# Mutational analysis of an antibody Fv designed against a Nocardioides winged helix-turn-helix protein

The target is a winged helix-turn-helix domain-containing protein from Nocardioides.

Target sequence: MWEVQDVRLDPSTRRVWRGADEVVLSRKEFDLVHALISRAGEIVTRDELMRDVWHTSFWSSSKTIDVHLGWVRRKLGDDTRRPTLITTIRGRGLRFEVSAPVHGRASV

Starting Fv, with VH and VL each numbered sequentially: VH: QVQLQQSGAELVKPGASVKISCKASGVTFTDHSINWVKQRPGKGLEWIGQIDPLDDRTNYNGKFKGKATLTADKSSSTAYMQLSSLSSEDSAVYFCARSPVSLGSGIFDYWGQGTSVTVSS VL: DIQMTQTTSSLSASLGDRVTISCRASQDIYNQLNWYQQKPDGTVKLLIYYASDLQSGVPSRFSGSGSGTDYSLTISNLEQEDIATYFCQQRYSTPRTFGGGTKLEIK

Folding the sequences together gives this model.
């Protein structure tokens, strides 16, 4: 069982929760969240995700990752513009955040 | 080719600190994380932690929090590990190892030669 | 922490033999398992990652297998240069953890 922020994921039952609410993920969406939350706080590369979730070392595009990330963010209630759960690290990969990033308040 | 060259053996007193270096060559320093591993005779291998030199983000084995401090210097392509408050249990060979972006975190494709640390009273 | 167990601490075999080294994880690690070779001089090399993927430059007589909690490294047609200690390591979670090692000797 993984628990990071208010997300819980049980790999043995393939069940996921955001707070008290169970979230139903597709097989690939679950595998994506699983690969990220099990390495929370670390950058997981697009190559790693294609291997771990799509089981391929040969790929010309990782757009399927971005599509599934979009679906995962909506289902987990993560903000696609200012995410607090799963962030994109440009040029490197994705990271499940161990704590929500503090977004600066607009001042004056 | 990729090489990780570590600093030489250290003989230190209990309670002191030591800083071990790991210089990477033949690779872009920011295209991998640097990991540190402890080996005591007959005790196997223990992962200490990692540092990503792109943003200096670290992740430590909780057993080594407060014992080890990981830093990196991009300009010299060198990672460092400082061990503090040394005791006899810290006597070991310490390796650096890289996890390249292409393979992923926690996969150590190239290792340094090891640095022996001996803590003597 | 995930415990990695190599129950065989040393192994003796003849040149040309096929040997298998076992590794068990304390929980499912979803094939996130690597194998390393440490030569007598202390140098360490990656052999296998993702349980079965052969690292570039490693001879094809090395192979990895397993899933769940049980994993194996197989060396076919044993050669003199294969005298070493072999460690499994999980990358599923932090802290990364290693098996206790299996020392291979050629009789």

Nothing here is measured in the laboratory: all structures are computed, and each effect is judged from the predicted interface.

(1) Carrying VH L54I, the binder is predicted to attach about as firmly as the starting design. Leu54 in CDR-H2 lies against target Arg92, and isoleucine does the same. The two side chains match in size and hydrophobicity, so either can presumably cover the aliphatic part of the arginine. The starting sequence remains the working design.

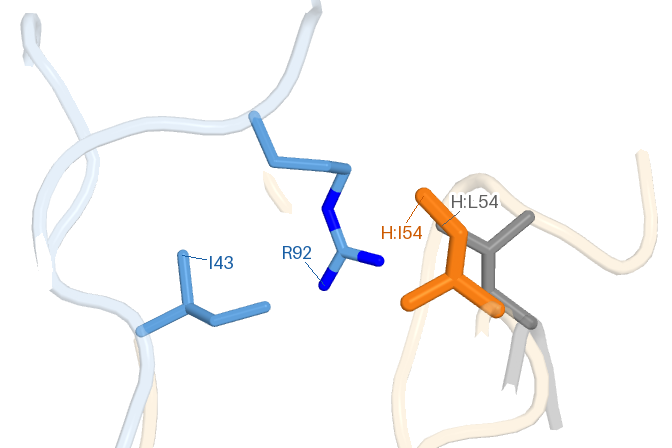
VH L54I beside target Ile43 and Arg92, with the old side chain in gray, the new one in orange and target residues in blue. Only one of the repeated predictions is pictured each time, with dashes for its possible hydrogen bonds; only those that persist from model to model count as bonds in the text.

(2) With VH R57V, the modelled complex seems about as tightly bound as before. Arg57 in CDR-H2 places a positive charge near target Arg95, whereas valine only grazes target Gly41 and Arg95. Elsewhere, VH Asp55 gains a salt bridge to target Arg95, and VH Val101 settles against target Arg92. These changes look favorable but bring no clear benefit, which the contacts do not explain. The mutation is not kept.

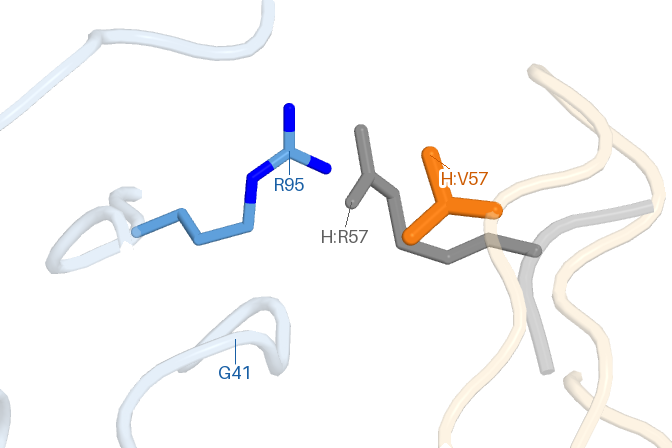
VH R57V with target Gly41 and Arg95.

(3) The VL R91N mutant falls far short of the working design in predicted binding. Arg91 in CDR-L3 forms a salt bridge with target Glu48, although it also lies near the like-charged target Arg39. The mutant cannot be placed reliably on the target, so its contacts are unknown. A short, neutral asparagine cannot form the salt bridge, whose value probably exceeds the cost of the nearby repulsion. Arg91 stays.

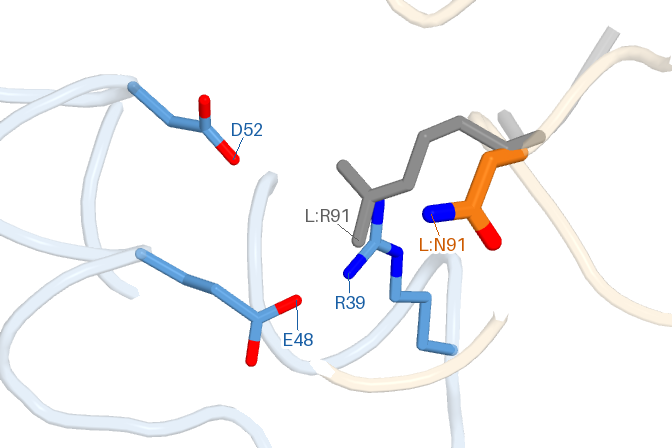
VL R91N with target Arg39, Glu48 and Asp52.

(4) Predicted binding after VH V101I/VL Y50W/VL Y92F is much weaker. In the working design, VH Val101 (CDR-H3) brushes target Thr45 and Arg92, and VL Tyr50 (CDR-L2) rests on target Arg51. VL Tyr92 (CDR-L3) lies against target Trp2, His34 and Ser38 and hydrogen-bonds to Trp2 and His34. The mutant yields no dependable structure and is discarded. Loss of the Tyr92 hydroxyl is a plausible cause, but added bulk at the other positions could also contribute.

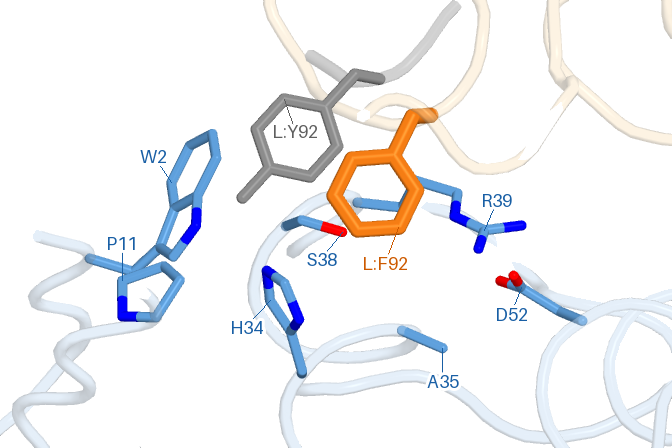
VL Y92F with surrounding target residues, including Trp2, His34 and Ser38.

(5) Carrying VL Q32K, the binder is expected to attach less firmly. Gln32 in CDR-L1 hydrogen-bonds to target Asp52. Lysine could in principle pair with that carboxylate, but the mutant's binding mode is too uncertain to tell. One possibility is that another positive charge is poorly tolerated near target Arg39 and VL Arg91. Glutamine is retained.

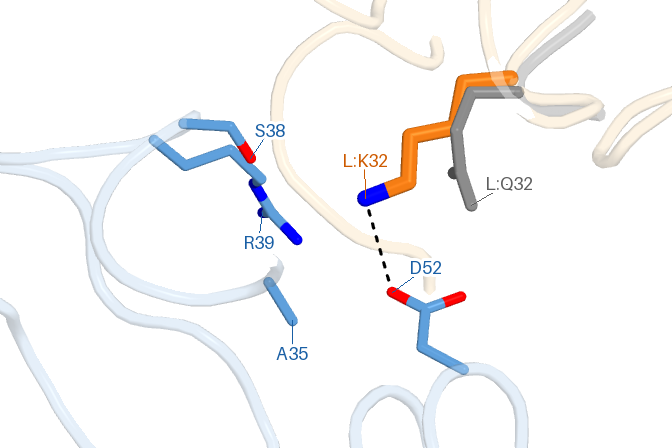
VL Q32K with target Ala35, Ser38, Arg39 and Asp52.

(6) With VH S105K/VL Y92S/VL R96T, the computed complex seems far more loosely bound. Target Glu42 ordinarily accepts a hydrogen bond from VH Ser105 in CDR-H3 and forms a salt bridge with VL Arg96 in CDR-L3. The mutations alter both partners and also remove the VL Tyr92 ring from target Trp2, His34 and Ser38. No reliable arrangement emerges, and the loss cannot be assigned to any one change. None is adopted.

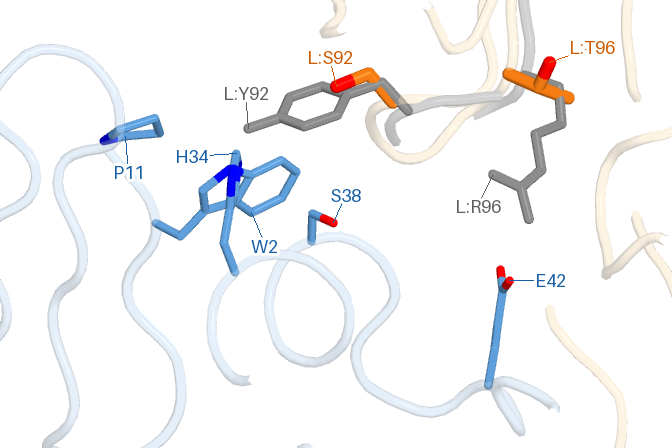
VL Y92S/R96T laid onto the working design's pose, with target Trp2, His34, Ser38 and Glu42.

(7) The VL Y50S mutant is predicted to outperform the working design. Tyr50 packs against target Arg51, whereas the smaller serine hydrogen-bonds to it. Target Arg51 also gains packing from VL Tyr49 and a backbone hydrogen bond from VH Leu103, suggesting that removing the ring lets it settle among the neighboring loops. These gains apparently outweigh its closer approach to VL Arg91 and the loss of the hydrogen bond between VL Gln32 and target Asp52. This mutant becomes the working design.

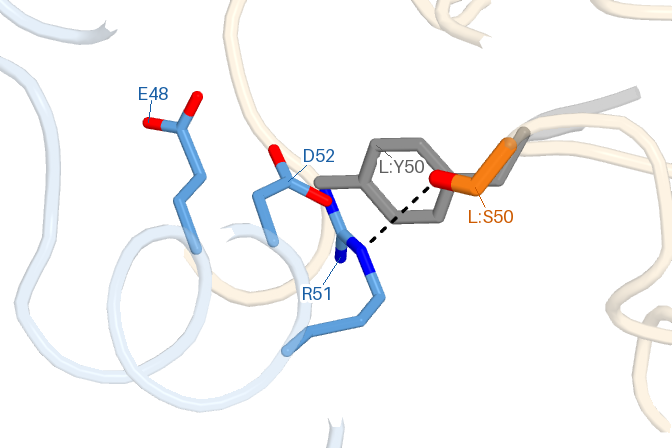
VL Y50S with target Glu48, Arg51 and Asp52.

(8) Computed binding after VL Q32K, now in the Ser50 background, is much weaker. Gln32 here makes only glancing contact with target Arg39 and Asp52, and lysine does form a salt bridge with Asp52. However, VL Tyr49 loses its packing on target Arg51, VL Ser50 loses its hydrogen bond to that residue, and VH Val101 loses a backbone hydrogen bond to target Thr45. The new ion pair appears to come at the expense of the surrounding fit, and the mutation is rejected.

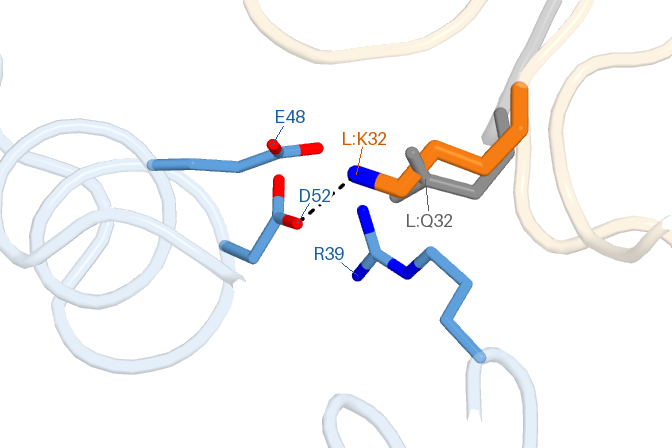
VL Q32K in the Ser50 background, with target Arg39, Glu48 and Asp52.

(9) Carrying VH L54I, the current working design is predicted to attach with roughly unchanged firmness. As in mutant 1, isoleucine takes over the contact that leucine makes with target Arg92. The branching of this hydrophobic side chain seems to matter little in either background, and Leu54 is left in place.

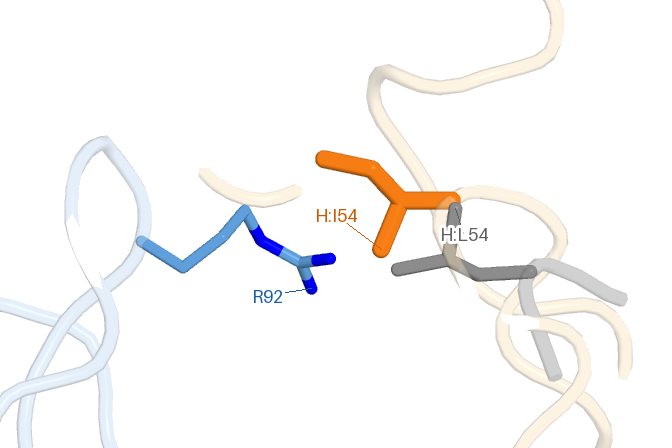
VH L54I with target Arg92.

(10) With VH L103D/VH I107Q/VL Y92F, the modelled complex seems much more loosely bound. In CDR-H3, Leu103 makes a backbone hydrogen bond to target Arg51, and Ile107 lightly contacts the same residue. The mutant has no well-defined position on the target. Polar replacements might disturb the loop, even though an aspartate looks complementary to arginine. Phenylalanine also lacks the hydroxyl that VL Tyr92 can offer target Trp2 and His34. These explanations cannot be separated, and the set is dropped.

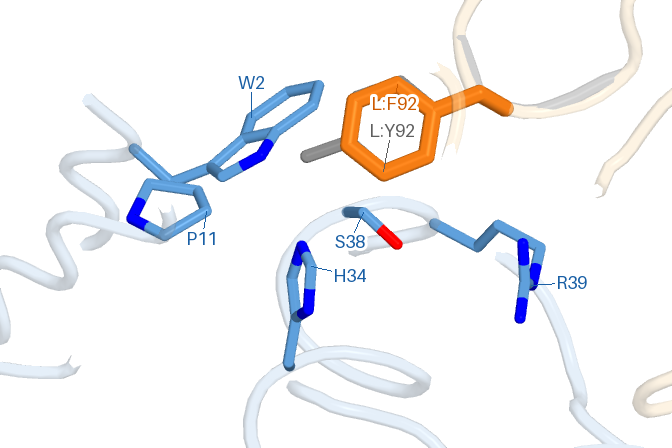
VL Y92F superimposed on the working design's pose, with target Trp2, Pro11, His34, Ser38 and Arg39.

(11) The VL Y30F/R91N/S93R mutant is predicted to underperform the working design by a wide margin. Before mutation, Tyr30 in CDR-L1 contacts target Pro11 and His34, and Ser93 in CDR-L3 sits against target Trp2. Arg91 now bridges to target Glu48 and Asp52 and lies along target Arg39. The mutant's contacts cannot be assigned. Given mutant 3, R91N may be enough to explain the decline, leaving the effects of the other mutations unknown. The working design is unchanged.

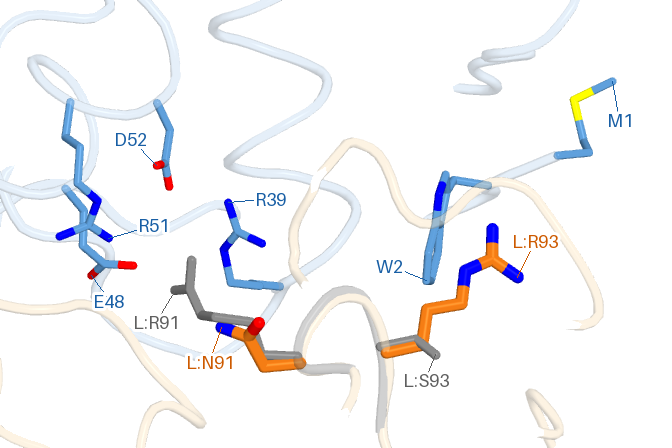
VL R91N/S93R overlaid on the working design's pose, with target residues including Trp2, Arg39, Glu48 and Asp52.

(12) Predicted binding after VL R91N alone is again much weaker, and no trustworthy complex is obtained. This mutation therefore suffices for a large loss without its companions from mutant 11. Although Arg91 lies near target Arg39 and Arg51, its reach to the carboxylates of target Glu48 and Asp52 appears to be the dominant consideration. The arginine is kept.

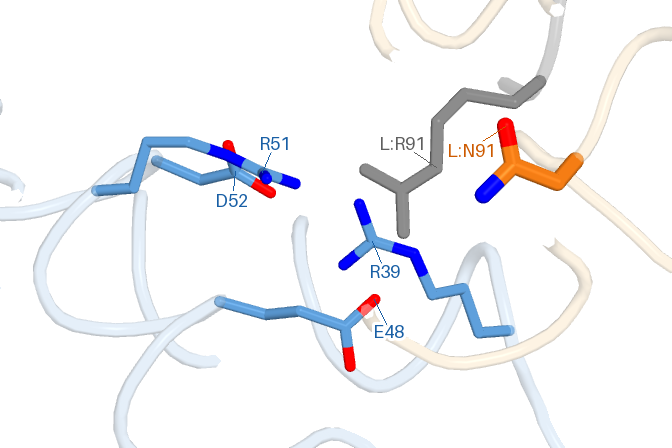
VL R91N with target Arg39, Glu48, Arg51 and Asp52.

(13) Carrying VL S93W, the binder is expected to attach far less firmly. Ser93 fits against target Trp2, directly beside VL Tyr92. An indole might seem a good partner for the target tryptophan, but the mutant finds no convincing placement. The site probably lacks room for so large a side chain without displacement of CDR-L3. Serine is retained.

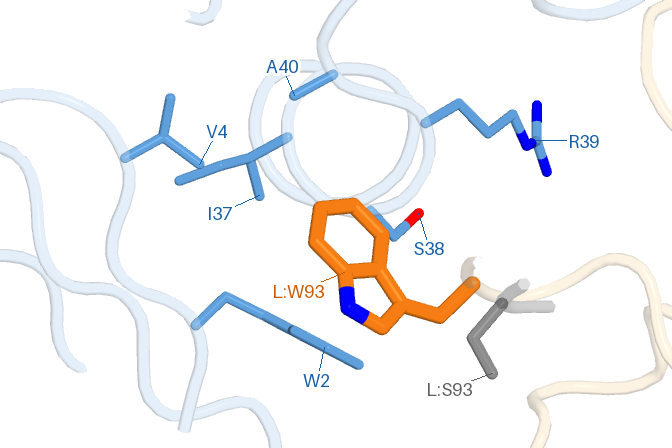
VL S93W with target Trp2, Val4 and Ile37 through Ala40.

(14) With VH D52I/VH V101I/VL Y92N, the predicted complex seems far more loosely bound. VH Asp52 in CDR-H2 forms a salt bridge with target Arg92, which isoleucine cannot reproduce. VH Val101 contacts target Thr45 and Arg92 and makes a backbone hydrogen bond to Thr45. Asparagine at VL position 92 removes the aromatic surface facing target Trp2, His34 and Ser38. Any of these changes could contribute, and the mutant's geometry is too uncertain to distinguish them. None is carried forward.

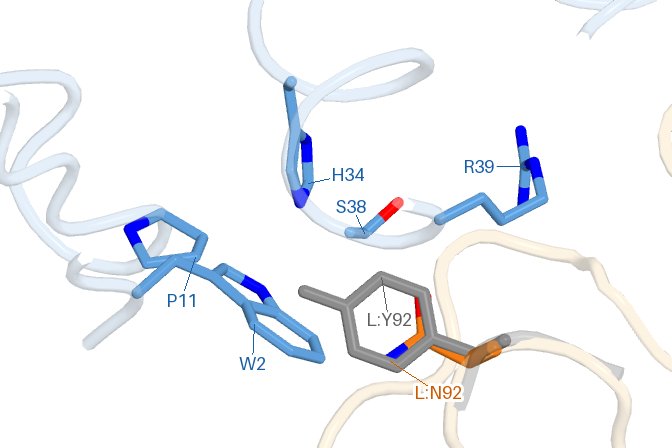
VL Y92N placed on the working design's pose, with target Trp2, Pro11, His34, Ser38 and Arg39.

(15) The VL R96K mutant is predicted to outperform the working design by a wide margin. Lysine preserves the salt bridge that arginine makes with target Glu42. Nearby, VL Tyr92 gains a backbone hydrogen bond to target Arg39, and VL Thr94 gains a hydrogen bond to target Glu42. The more compact charged group may allow CDR-L3 to seat closer to this target loop while keeping the ion pair. This mutant becomes the working design.

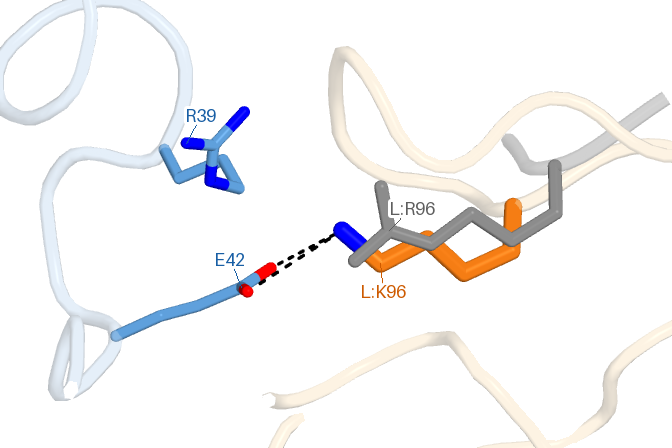
VL R96K with target Arg39 and Glu42.

(16) Computed binding after VH L54I/VL S50Y/VL P95N is stronger. VH Ile54 keeps the contact with target Arg92, and the restored VL Tyr50 packs against target Arg51 in place of the serine hydrogen bond. Neither proline nor asparagine at VL position 95, in CDR-L3, contacts the target consistently. CDR-H2 engages more fully: VH Asp55 pairs with target Arg95, VH Arg57 pairs with target Glu97, and VH Asn59 meets target Gly41. In CDR-H3, Val101 gives up its contacts with target Thr45, and Leu103 its backbone hydrogen bond to target Arg51. L54I was neutral alone and serine was earlier preferred at VL position 50, so an indirect effect of replacing the proline is plausible. However, no mutant isolates it, and the background now includes VL Lys96. All three mutations are adopted.

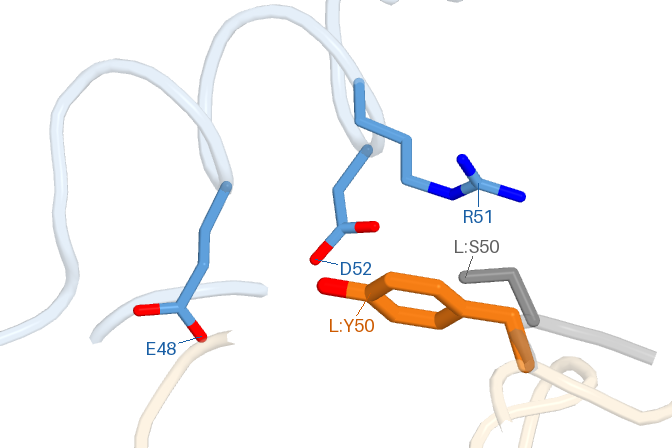
VL S50Y with target Glu48, Arg51 and Asp52.

(17) Carrying VH I54P/VH V101M/VL D53N, the binder is predicted to attach much less firmly. VH Ile54 and Val101 both lie against target Arg92, while VL Asp53 in CDR-L2 forms a salt bridge with target Arg51. The mutant's orientation on the target is unresolved. Proline may distort CDR-H2, methionine may crowd target Arg92, and asparagine removes a complementary charge, but their separate effects are unknown. The mutations are not kept.

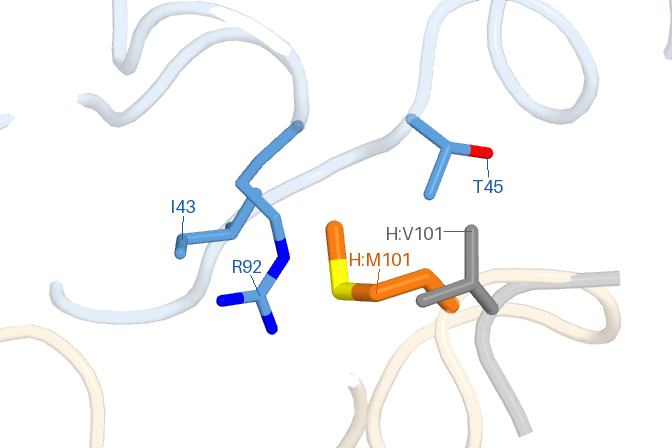
VH V101M with target Ile43, Thr45 and Arg92.

The best design overall is mutant 16, whose predicted binding is far stronger than that of the starting Fv and whose interface is modelled with confidence. It differs from the start by VH L54I/VL P95N/VL R96K, since VL position 50 has returned to tyrosine.

Final sequence: VH: QVQLQQSGAELVKPGASVKISCKASGVTFTDHSINWVKQRPGKGLEWIGQIDPIDDRTNYNGKFKGKATLTADKSSSTAYMQLSSLSSEDSAVYFCARSPVSLGSGIFDYWGQGTSVTVSS VL: DIQMTQTTSSLSASLGDRVTISCRASQDIYNQLNWYQQKPDGTVKLLIYYASDLQSGVPSRFSGSGSGTDYSLTISNLEQEDIATYFCQQRYSTNKTFGGGTKLEIK

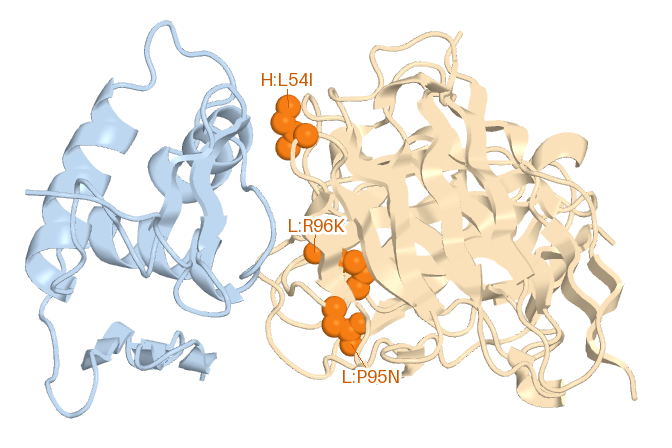
The whole final complex, with the target in pale blue, the binder in pale orange and side chains that differ from the start as orange spheres.

Against this target, the predictions favor a binder whose CDR-L3 brings long, positively charged side chains to the exposed carboxylates. VL position 91 strongly prefers arginine to asparagine opposite target Glu48, and VL position 96 strongly prefers lysine to arginine opposite target Glu42. Between them, VL Tyr92 offers a ring and hydrogen bonds to the target patch of Trp2, His34 and Ser38. Every mutant lacking this tyrosine fares much worse, although it is never changed alone. A small residue suits VL position 93 beside target Trp2, and VL Thr94 hydrogen-bonds to the target backbone at Ser38 and Ala40.

The favored design meets the target's arginines with acidic residues and adjacent packing. Target Arg92 takes VH Asp52 together with VH Val101 and either leucine or isoleucine at VH position 54. Target Arg95 pairs with VH Asp55, while VH Arg57 lies against it and reaches target Glu97. Target Arg51 takes VL Asp53, with serine or tyrosine serving at VL position 50 in different backgrounds. The roles of these acidic residues rest on modelled contacts and combined mutants only.

The predictions disfavor asparagine in place of VL Arg91, a bulky tryptophan at VL position 93, and lysine in place of the neutral VL Gln32, even when that lysine reaches target Asp52. A new charge pair is therefore best judged together with the neighboring contacts it preserves or displaces.